A glycine, set among bulky helical side chains, left a small hollow in the greasy face of the target, a DUF4442 domain-containing protein. Beside that face lay a patch of arginines and lysine, and a 66-residue minibinder was modelled across both.

Target sequence: MSLAPLKKAWAFLSPLPYGKTILSIGIGLFVPYTGTIRPRVLDLQPGYSKVLMRDKRVVRNHLNSVHAIALMNLAELSTGLALNFGLPDDAISILTKLEIEYHKKARGDLIAECSVLDVPKVISERHSFNIQVATRDKQGDIVTTAKAQWLVGPARR

Starting binder sequence: DDDDDEEDEEEEALYRQVAAAFQAARDQGPDSKVTVRFRRTANGKRLPPIEVEFPFELFPGDEYDD

Predicted complex (target, then binder):
């Protein structure tokens, strides 16, 4: 799926007051499953994303910690944004593998920060990208690490 | 323990507000604008709200080829 509309929305909204908040809610309204974690996109650049997930009741498990699957949702979103924001508008991508390790009980607001090196500006054939993301708590401690594999190809034709 | 309910209500109210703004713009057509107002407080005092306006088309929703 191409994220070309997201690039335009980010360019318009991110410099406005509350613009990043509007964009973040917009993502959750148009991709409802993603919206279940109420993500807040703090920064987007080609090959980079920074996403906040607040520790609210909607993302908690029965033990009052952040749900393991919410953390996995966050990892998918952050890796997808970092990669796709750097891809040319005519590229499409599909997640093909997602692995996550849980290192610390997740409590409090969490930030996923993802960097992808060497995102190509031209996609002429299918290519797999292996992307890592770490999610940290307010203390700076890593609560999860995740590995995502994204298959990227040109749009039809 | 009850603070979580207040935070969840505030978050959901914000989502409802933005969702309503998108719906209002959708009802006016694809060339319409979305307007959202944010309440603000500083030093215990309410400030005038900030109004943010943007084209509805920034968020291409469903591609219902009508």
């Amino acid at each position: 799926m191409s994220l070309a509309p997201l690039k335009k929305a980010w360019a318009f909204l991110s410099p406005l007051p509350y613009g990043k908040t509007i964009l973040s809610i917009g993502i959750g309204l148009f991709v409802p499953y993603t919206g279940t974690i109420r993500p807040r996109v703090l920064d987007l650049q080609p090959g980079y994303s920074k996403v906040l997930m607040r520790d609210k009741r909607v993302v908690r498990n029965h033990l009052n910690s952040v749900h393991a699957i919410a953390l996995m949702n966050l990892a998918e979103l952050s890796t997808g944004l970092a990669l796709n924001f750097g891809l040319p508008d005519d590229a499409i991508s599909i997640l093909t593998k997602l692995e996550i390790e849980y290192h610390k009980k997740a409590r409090g607001d969490l930030i996923a920060e993802c960097s992808v090196l060497d995102v190509p500006k031209v996609i002429s054939e299918r290519h797999s990208f292996n992307i890592q993301v770490a999610t940290r708590d307010k203390q700076g401690d890593i609560v999860t690490t995740a590995k995502a594999q994204w298959l990227v190809g040109p749009a039809r034709r | 323990d009850d603070d979580d309910d207040e935070e969840d209500e505030e978050e959901e109210a914000l989502y409802r507000q933005v969702a309503a703004a998108f719906q209002a713009a959708r009802d006016q057509g694809p060339d319409s604008k979305v307007t959202v107002r944010f309440r603000r407080t500083a030093n215990g005092k309410r400030l005038p709200p900030i109004e943010v306006e943007f084209p509805f088309e920034l968020f291409p929703g469903d591609e219902y080829d009508d």

Every structure here was predicted, and every effect reflects a computed score for the interface rather than a measurement. Each trial altered the parent sequence, the best design up to that point.

Trial 1 made E7M+F54Y+F59H. Binder E7 had formed a salt bridge with target K56, while F54 rested on target F12, L13 and I22, and F59 on L13, L23, F30 and the glycine, G26. The variant was a far poorer predicted binder and could not be placed with confidence. Polar groups on the hydrophobic face were a likely cause, though the lost salt bridge may have contributed.

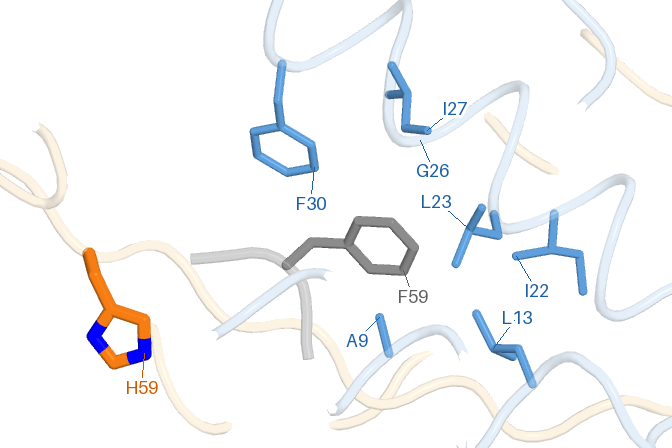
F59H laid onto the parent's pose near target L13, L23, G26 and F30, with the old side chain gray, the new one orange and target residues blue. Here and below, any dashes link polar atoms that lie close in one sampled model; the description keeps to bonds found in a majority of the models.

Trial 2 took F54Y alone, changing the second-strand ring that covered target F12, L13 and I22. It was inferior by the score. Tyrosine kept the same neighbours, which suggested that the cost lay in bringing a hydroxyl among nonpolar side chains.

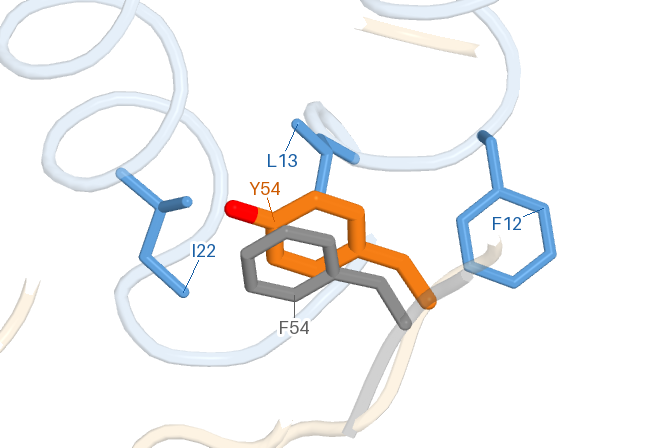
F54Y beside target F12, L13 and I22.

In trial 3, Y15Q+R40W+L58Y replaced a first-helix tyrosine touching target I25 and R38, a loop arginine lying on target Y18, and a second-helix leucine against target K8, A9 and F12. A weaker binder was expected. No reliable pose emerged, and the effects of the substitutions could not be separated.

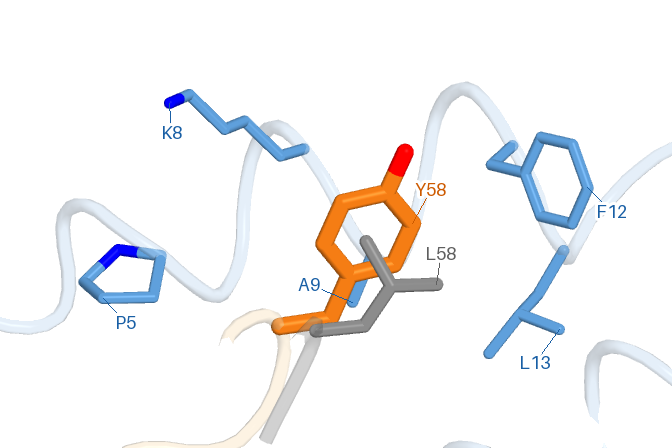
L58Y near target K8, A9 and F12.

Trial 4 introduced D5R+E12H+P60V. The binder's two acids had paired with target R57 and R38 respectively, and its proline had touched target P5. The set was predicted to be tolerated, without a gain, and was not kept. R5 found no steady partner, but H12 hydrogen-bonded to target R38 and V60 reached target F30, so new contacts may have offset the losses.

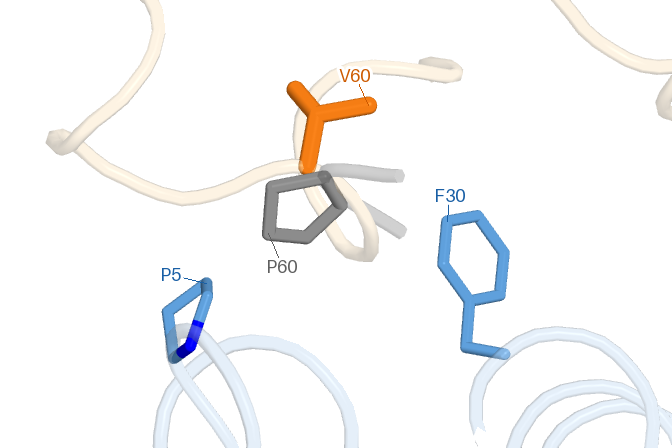
P60V with target P5 and F30.

R40W+L58D, in trial 5, altered the binder's loop contact with target Y18 and the leucine that met target K8, A9 and F12. The pair was predicted to be severely damaging, and the binder's placement became uncertain. Aspartate is costly to strip of water and probably made a poor replacement for leucine, although the tryptophan could have shared the blame.

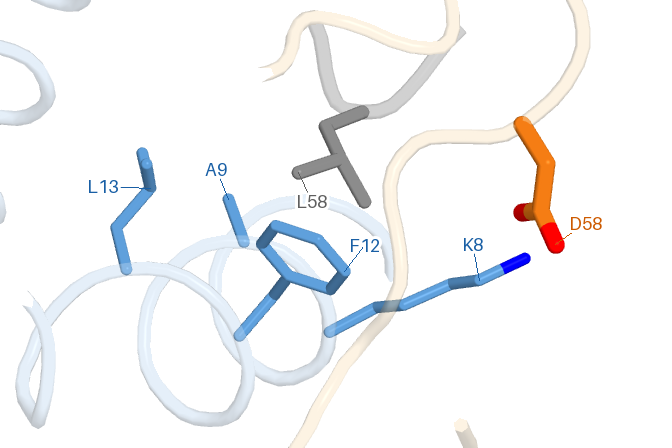
L58D laid onto the parent's pose beside target K8, A9, F12 and L13.

Trial 6 combined E7D+F22D+F38E. Binder E7 had paired with target K56, F22 in the first helix had covered target L29 and F30, and F38 in the first strand had met target Y18 and I22. By the score the variant was far inferior, with no dependable pose. Exchanging aromatic rings for carboxylates plausibly stripped the hydrophobic face of its partners.

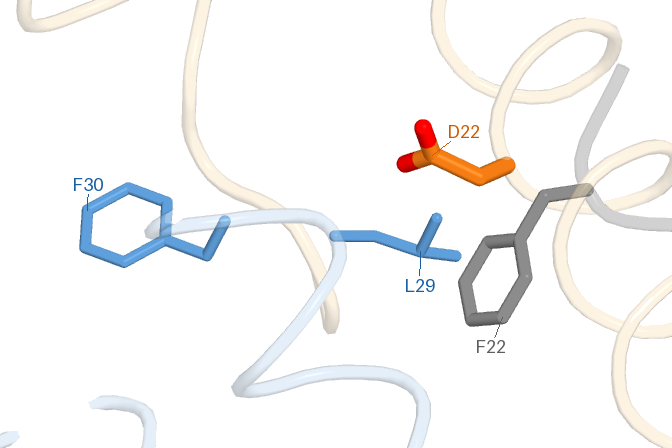
F22D next to target L29 and F30.

Trial 7 placed A42E in a binder loop, where alanine had no lasting contact with the target. Predicted binding was essentially unchanged, and the parent sequence stayed. Glutamate found no partner either. The salt bridge from binder D4 to target R60 and the hydrogen bond from binder D8 to the backbone of target R57 disappeared, suggesting that these outlying links were worth little.

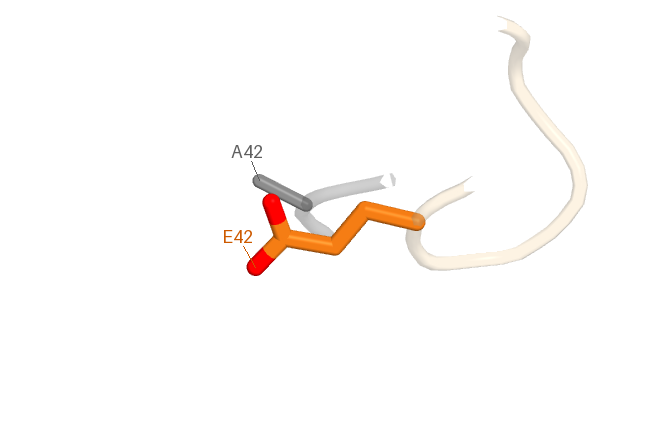
A42E, with no target residue close enough to be drawn.

Trial 8 made A13E+E57K+P60A. Of the binder residues replaced, only the second-helix proline had a steady contact, with target P5. The result was a better predicted binder and became the parent sequence. None of the new side chains held the target steadily, but binder F56 now leaned on target F30. Removing the proline may have let the second helix settle differently, though the charge changes could also have mattered.

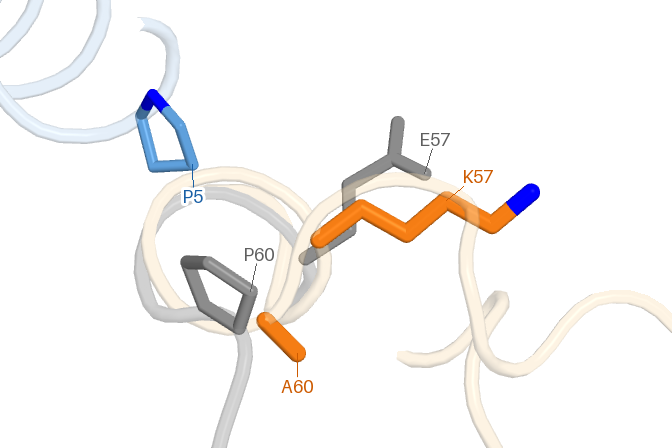
P60A and E57K, shown with target P5.

In trial 9, E11K+R40L changed a first-helix glutamate that grazed target R38, R40 and K56, together with the binder's own R40, which lay on target Y18. The variant was expected to bind more weakly. K11 sat close to target R40 and R54, where repulsion between like charges was a likely penalty. Binder L40 still touched target Y18, but binder I50 no longer did.

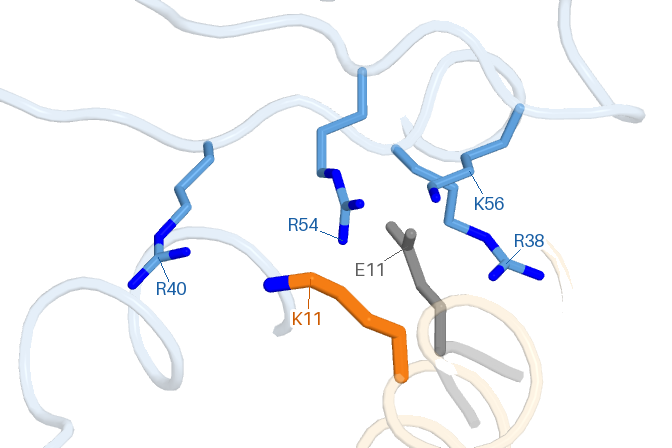
E11K among target R38, R40, R54 and K56.

Trial 10 tested F59Y alone, at the second-helix ring seated against target L13, L23, G26 and F30. That single added oxygen gave a much poorer predicted binder. Y59 hydrogen-bonded to the backbone of target I22 and L23, while binder F22 lost its contact with target G26 and binder F56 its contact with target F30. The hollow apparently accepted a hydroxyl only by disturbing nearby packing, a cost the hydrogen bonds did not repay.

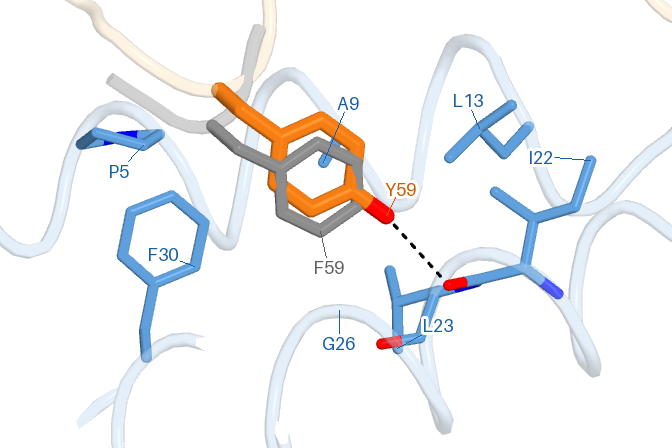
F59Y amid target L13, I22, L23, G26 and F30.

Trial 11 put E7P+E11F in the first helix, where E7 had bridged to target K56 and E11 had skirted the basic patch. This was predicted to be damaging. F11 lay against target I25, R38 and R40, while P7 made no steady contact. The added packing probably failed to make up for removing acids near positive charges, or for putting proline in a helix.

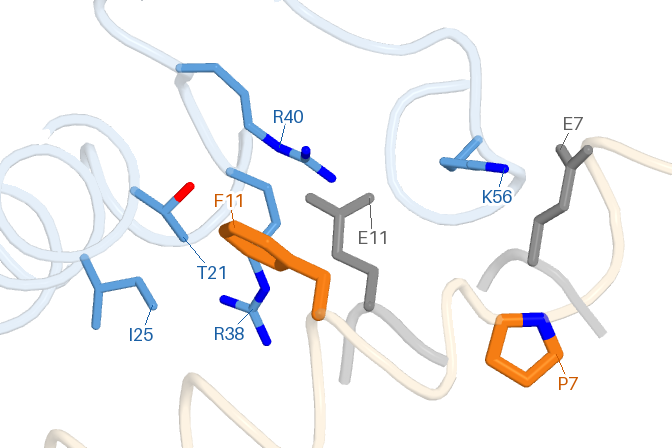
E11F and E7P with target I25, R38, R40 and K56.

R40F, in trial 12, replaced the binder's loop arginine that rested on target Y18. The variant scored as inferior to the parent sequence. Phenylalanine only brushed that tyrosine, although binder V52 gained a contact with target L16. A flexible, charged side chain may simply have suited this loop better than a rigid ring.

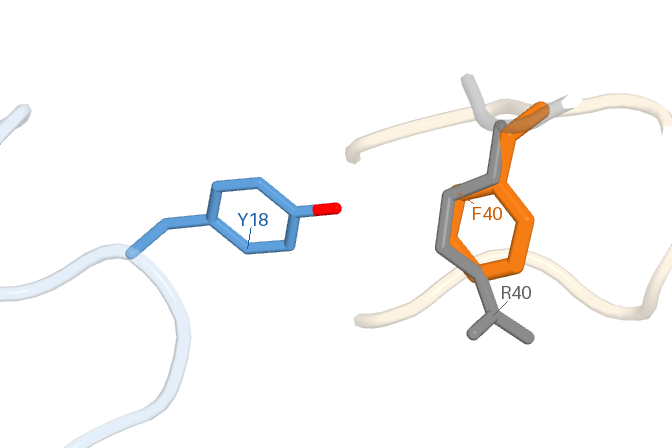
Binder R40F beside target Y18.

Trial 13 made E10F+Y15Q in the first helix. Binder E10 had lacked a steady partner, and Y15 had lain against target I25 and R38. The pair was predicted to be advantageous and was carried forward. F10 packed against target Y18, Q15 retained target I25, and binder V18 reached target I22. Several contacts lapsed, including those of binder E7 with target K56 and binder F38 with target I22. The new aromatic contact was a plausible source of the gain, but neither substitution was tested alone.

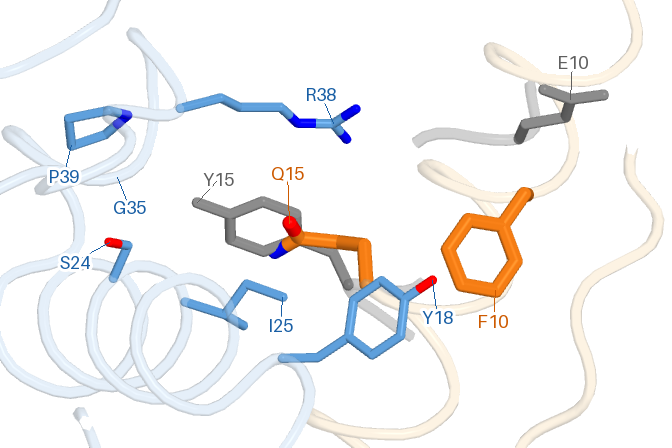
Y15Q and E10F with target Y18, I25 and R38.

In trial 14, L14F+F54Y enlarged a first-helix leucine that touched target T21 and I25, and the strand residue over target F12, L13 and I22. A far weaker binder was expected, and no trustworthy pose was found. F54Y had already been unfavourable alone in an earlier parent sequence, and crowding by the ring at binder position 14 may have added to its cost.

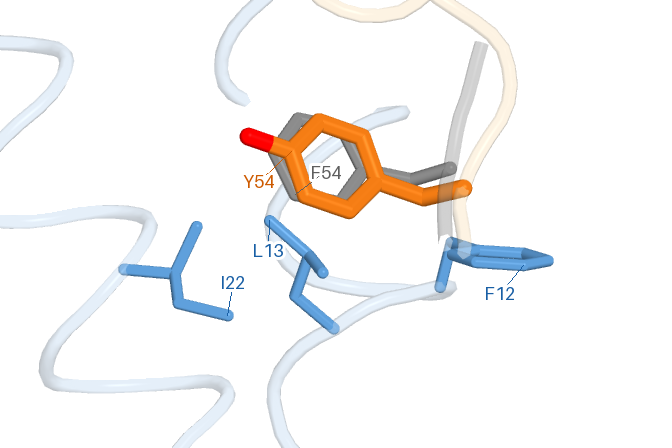
F54Y against target F12, L13 and I22.

Trial 15 introduced F59Y+Y64R. Binder F59 had filled the hollow at target G26, whereas Y64, in a loop, had no regular contact. The outcome was a poorer predicted binder. R64 stayed free of the target, and Y59 kept the packing while again hydrogen-bonding to the backbone of target I22 and L23. Given trial 10, burial of the hydroxyl was the likelier fault.

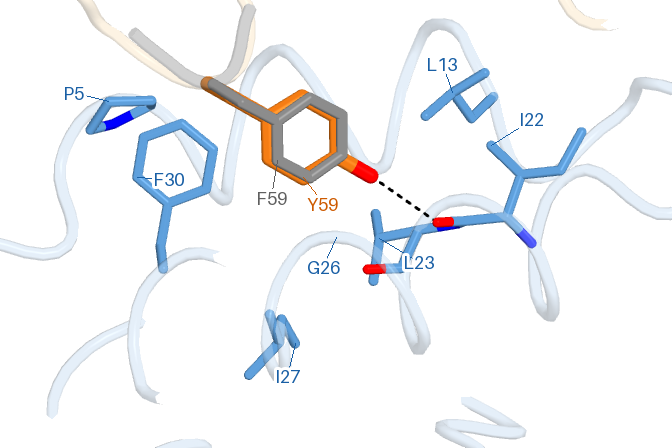
F59Y surrounded by target L13, I22, L23, G26 and F30.

Trial 16 made R40T in the binder loop, whose arginine by then only grazed target Y18. The substitution was predicted to be damaging. Threonine touched that tyrosine just as lightly, and binder D8 gained packing against target K56, so the contacts did not explain the result.

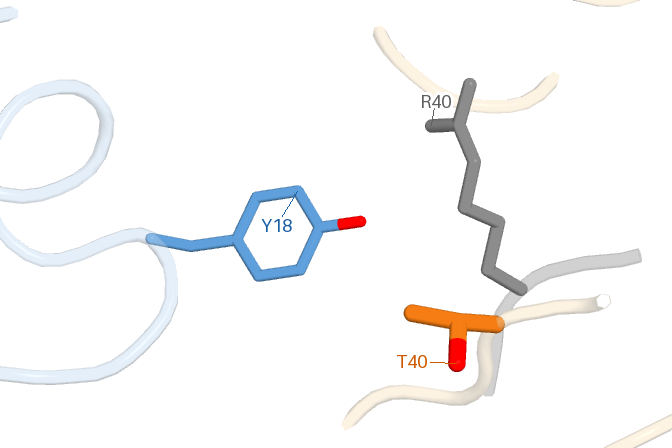
Binder R40T near target Y18.

D8E+F56Y+F59Y followed in trial 17. Binder D8 had formed a salt bridge with target K56, F56 had leaned on target F30, and F59 had sat among target L13, L23, G26 and F30. The score marked the variant as inferior. All those contacts survived, and Y59 added a hydrogen bond to the backbone of target L23. The loss fitted the earlier behaviour of tyrosine there, although the other substitutions were not cleared.

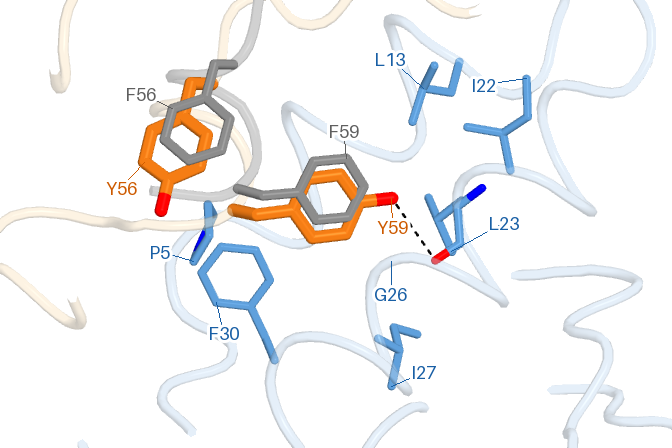
F59Y and F56Y with target L13, L23, G26 and F30.

Trial 18 made V18A, shortening a first-helix side chain that touched target I22 and I25. The variant was expected to be a stronger binder and became the parent sequence. A18 kept the contact with target I25, while binder L14 and V36 both gained contact with target I22. The smaller residue probably let its neighbours close in, and alanine's preference for helices may also have helped.

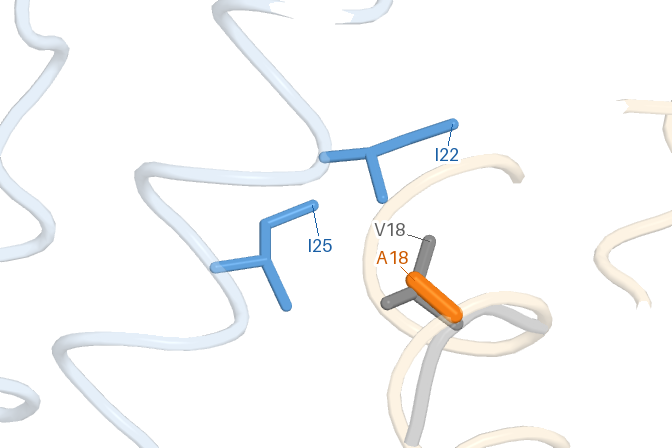
V18A facing target I22 and I25.

Trial 19 restored starting residues through F10E+A18V+A60P. Binder F10 had rested on target Y18 and A18 on target I25, while A60 had just brushed target F30. This was a poorer predicted binder, and its pose shifted. E10 had no steady partner, V18 met target I25 and P60 met target M1. Binder L14 slid from target T21 and I22 to I25, while binder E7 regained target K56 and Q15 reached target R38. The recovered salt bridge apparently could not replace the lost packing.

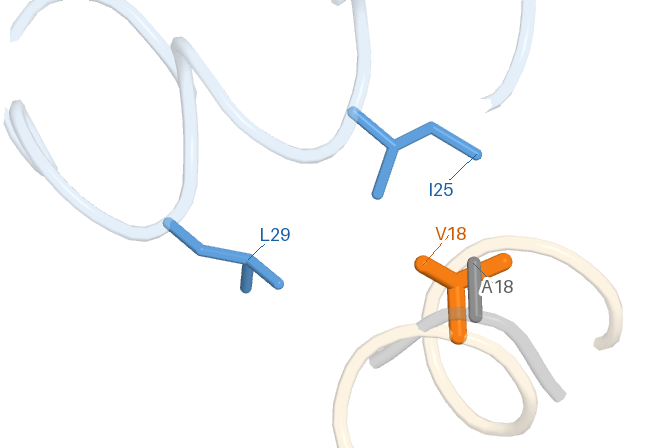
A18V near target I25 and L29.

The best design was therefore that of trial 18, carrying E10F+A13E+Y15Q+V18A+E57K+P60A. It was far superior to the start by the score, and its interface was predicted with confidence.

Final binder sequence: DDDDDEEDEFEEELQRQAAAAFQAARDQGPDSKVTVRFRRTANGKRLPPIEVEFPFKLFAGDEYDD

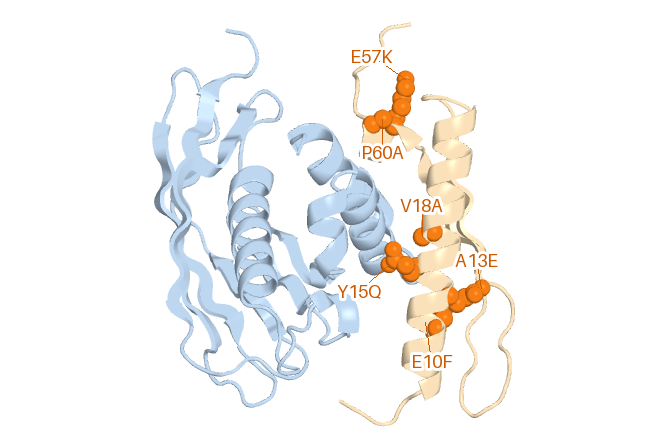
The whole final complex, with the target pale blue, the binder pale orange and the side chains that differ from the start as orange spheres.

Above all, the predictions favoured nonpolar cover for the target's helical face. They preferred phenylalanine at binder position 59, in the hollow at target G26, and at position 54, over target F12, L13 and I22; even tyrosine was unfavourable at each. Binder F22 and F56 flanked target F30, and binder L58 covered target K8, A9 and F12, though these positions were changed only in combination. Around target Y18 and I22, the best design used binder F10, L14, V36, F38, I50 and V52. Facing target I25, alanine was preferred to valine at binder position 18, with glutamine alongside at 15.

At the basic patch the predictions favoured acids, with binder D8, E11 and E12 pairing with target K56, R54 and R38 respectively, while the more remote salt bridges appeared dispensable. Arginine at binder position 40 fared better than any replacement tried, for no clear reason. The features to avoid were hydroxyls or charges within the hydrophobic contact, even where they formed hydrogen bonds, and, less certainly, a positive charge at binder position 11, proline at 7 and extra bulk at 14.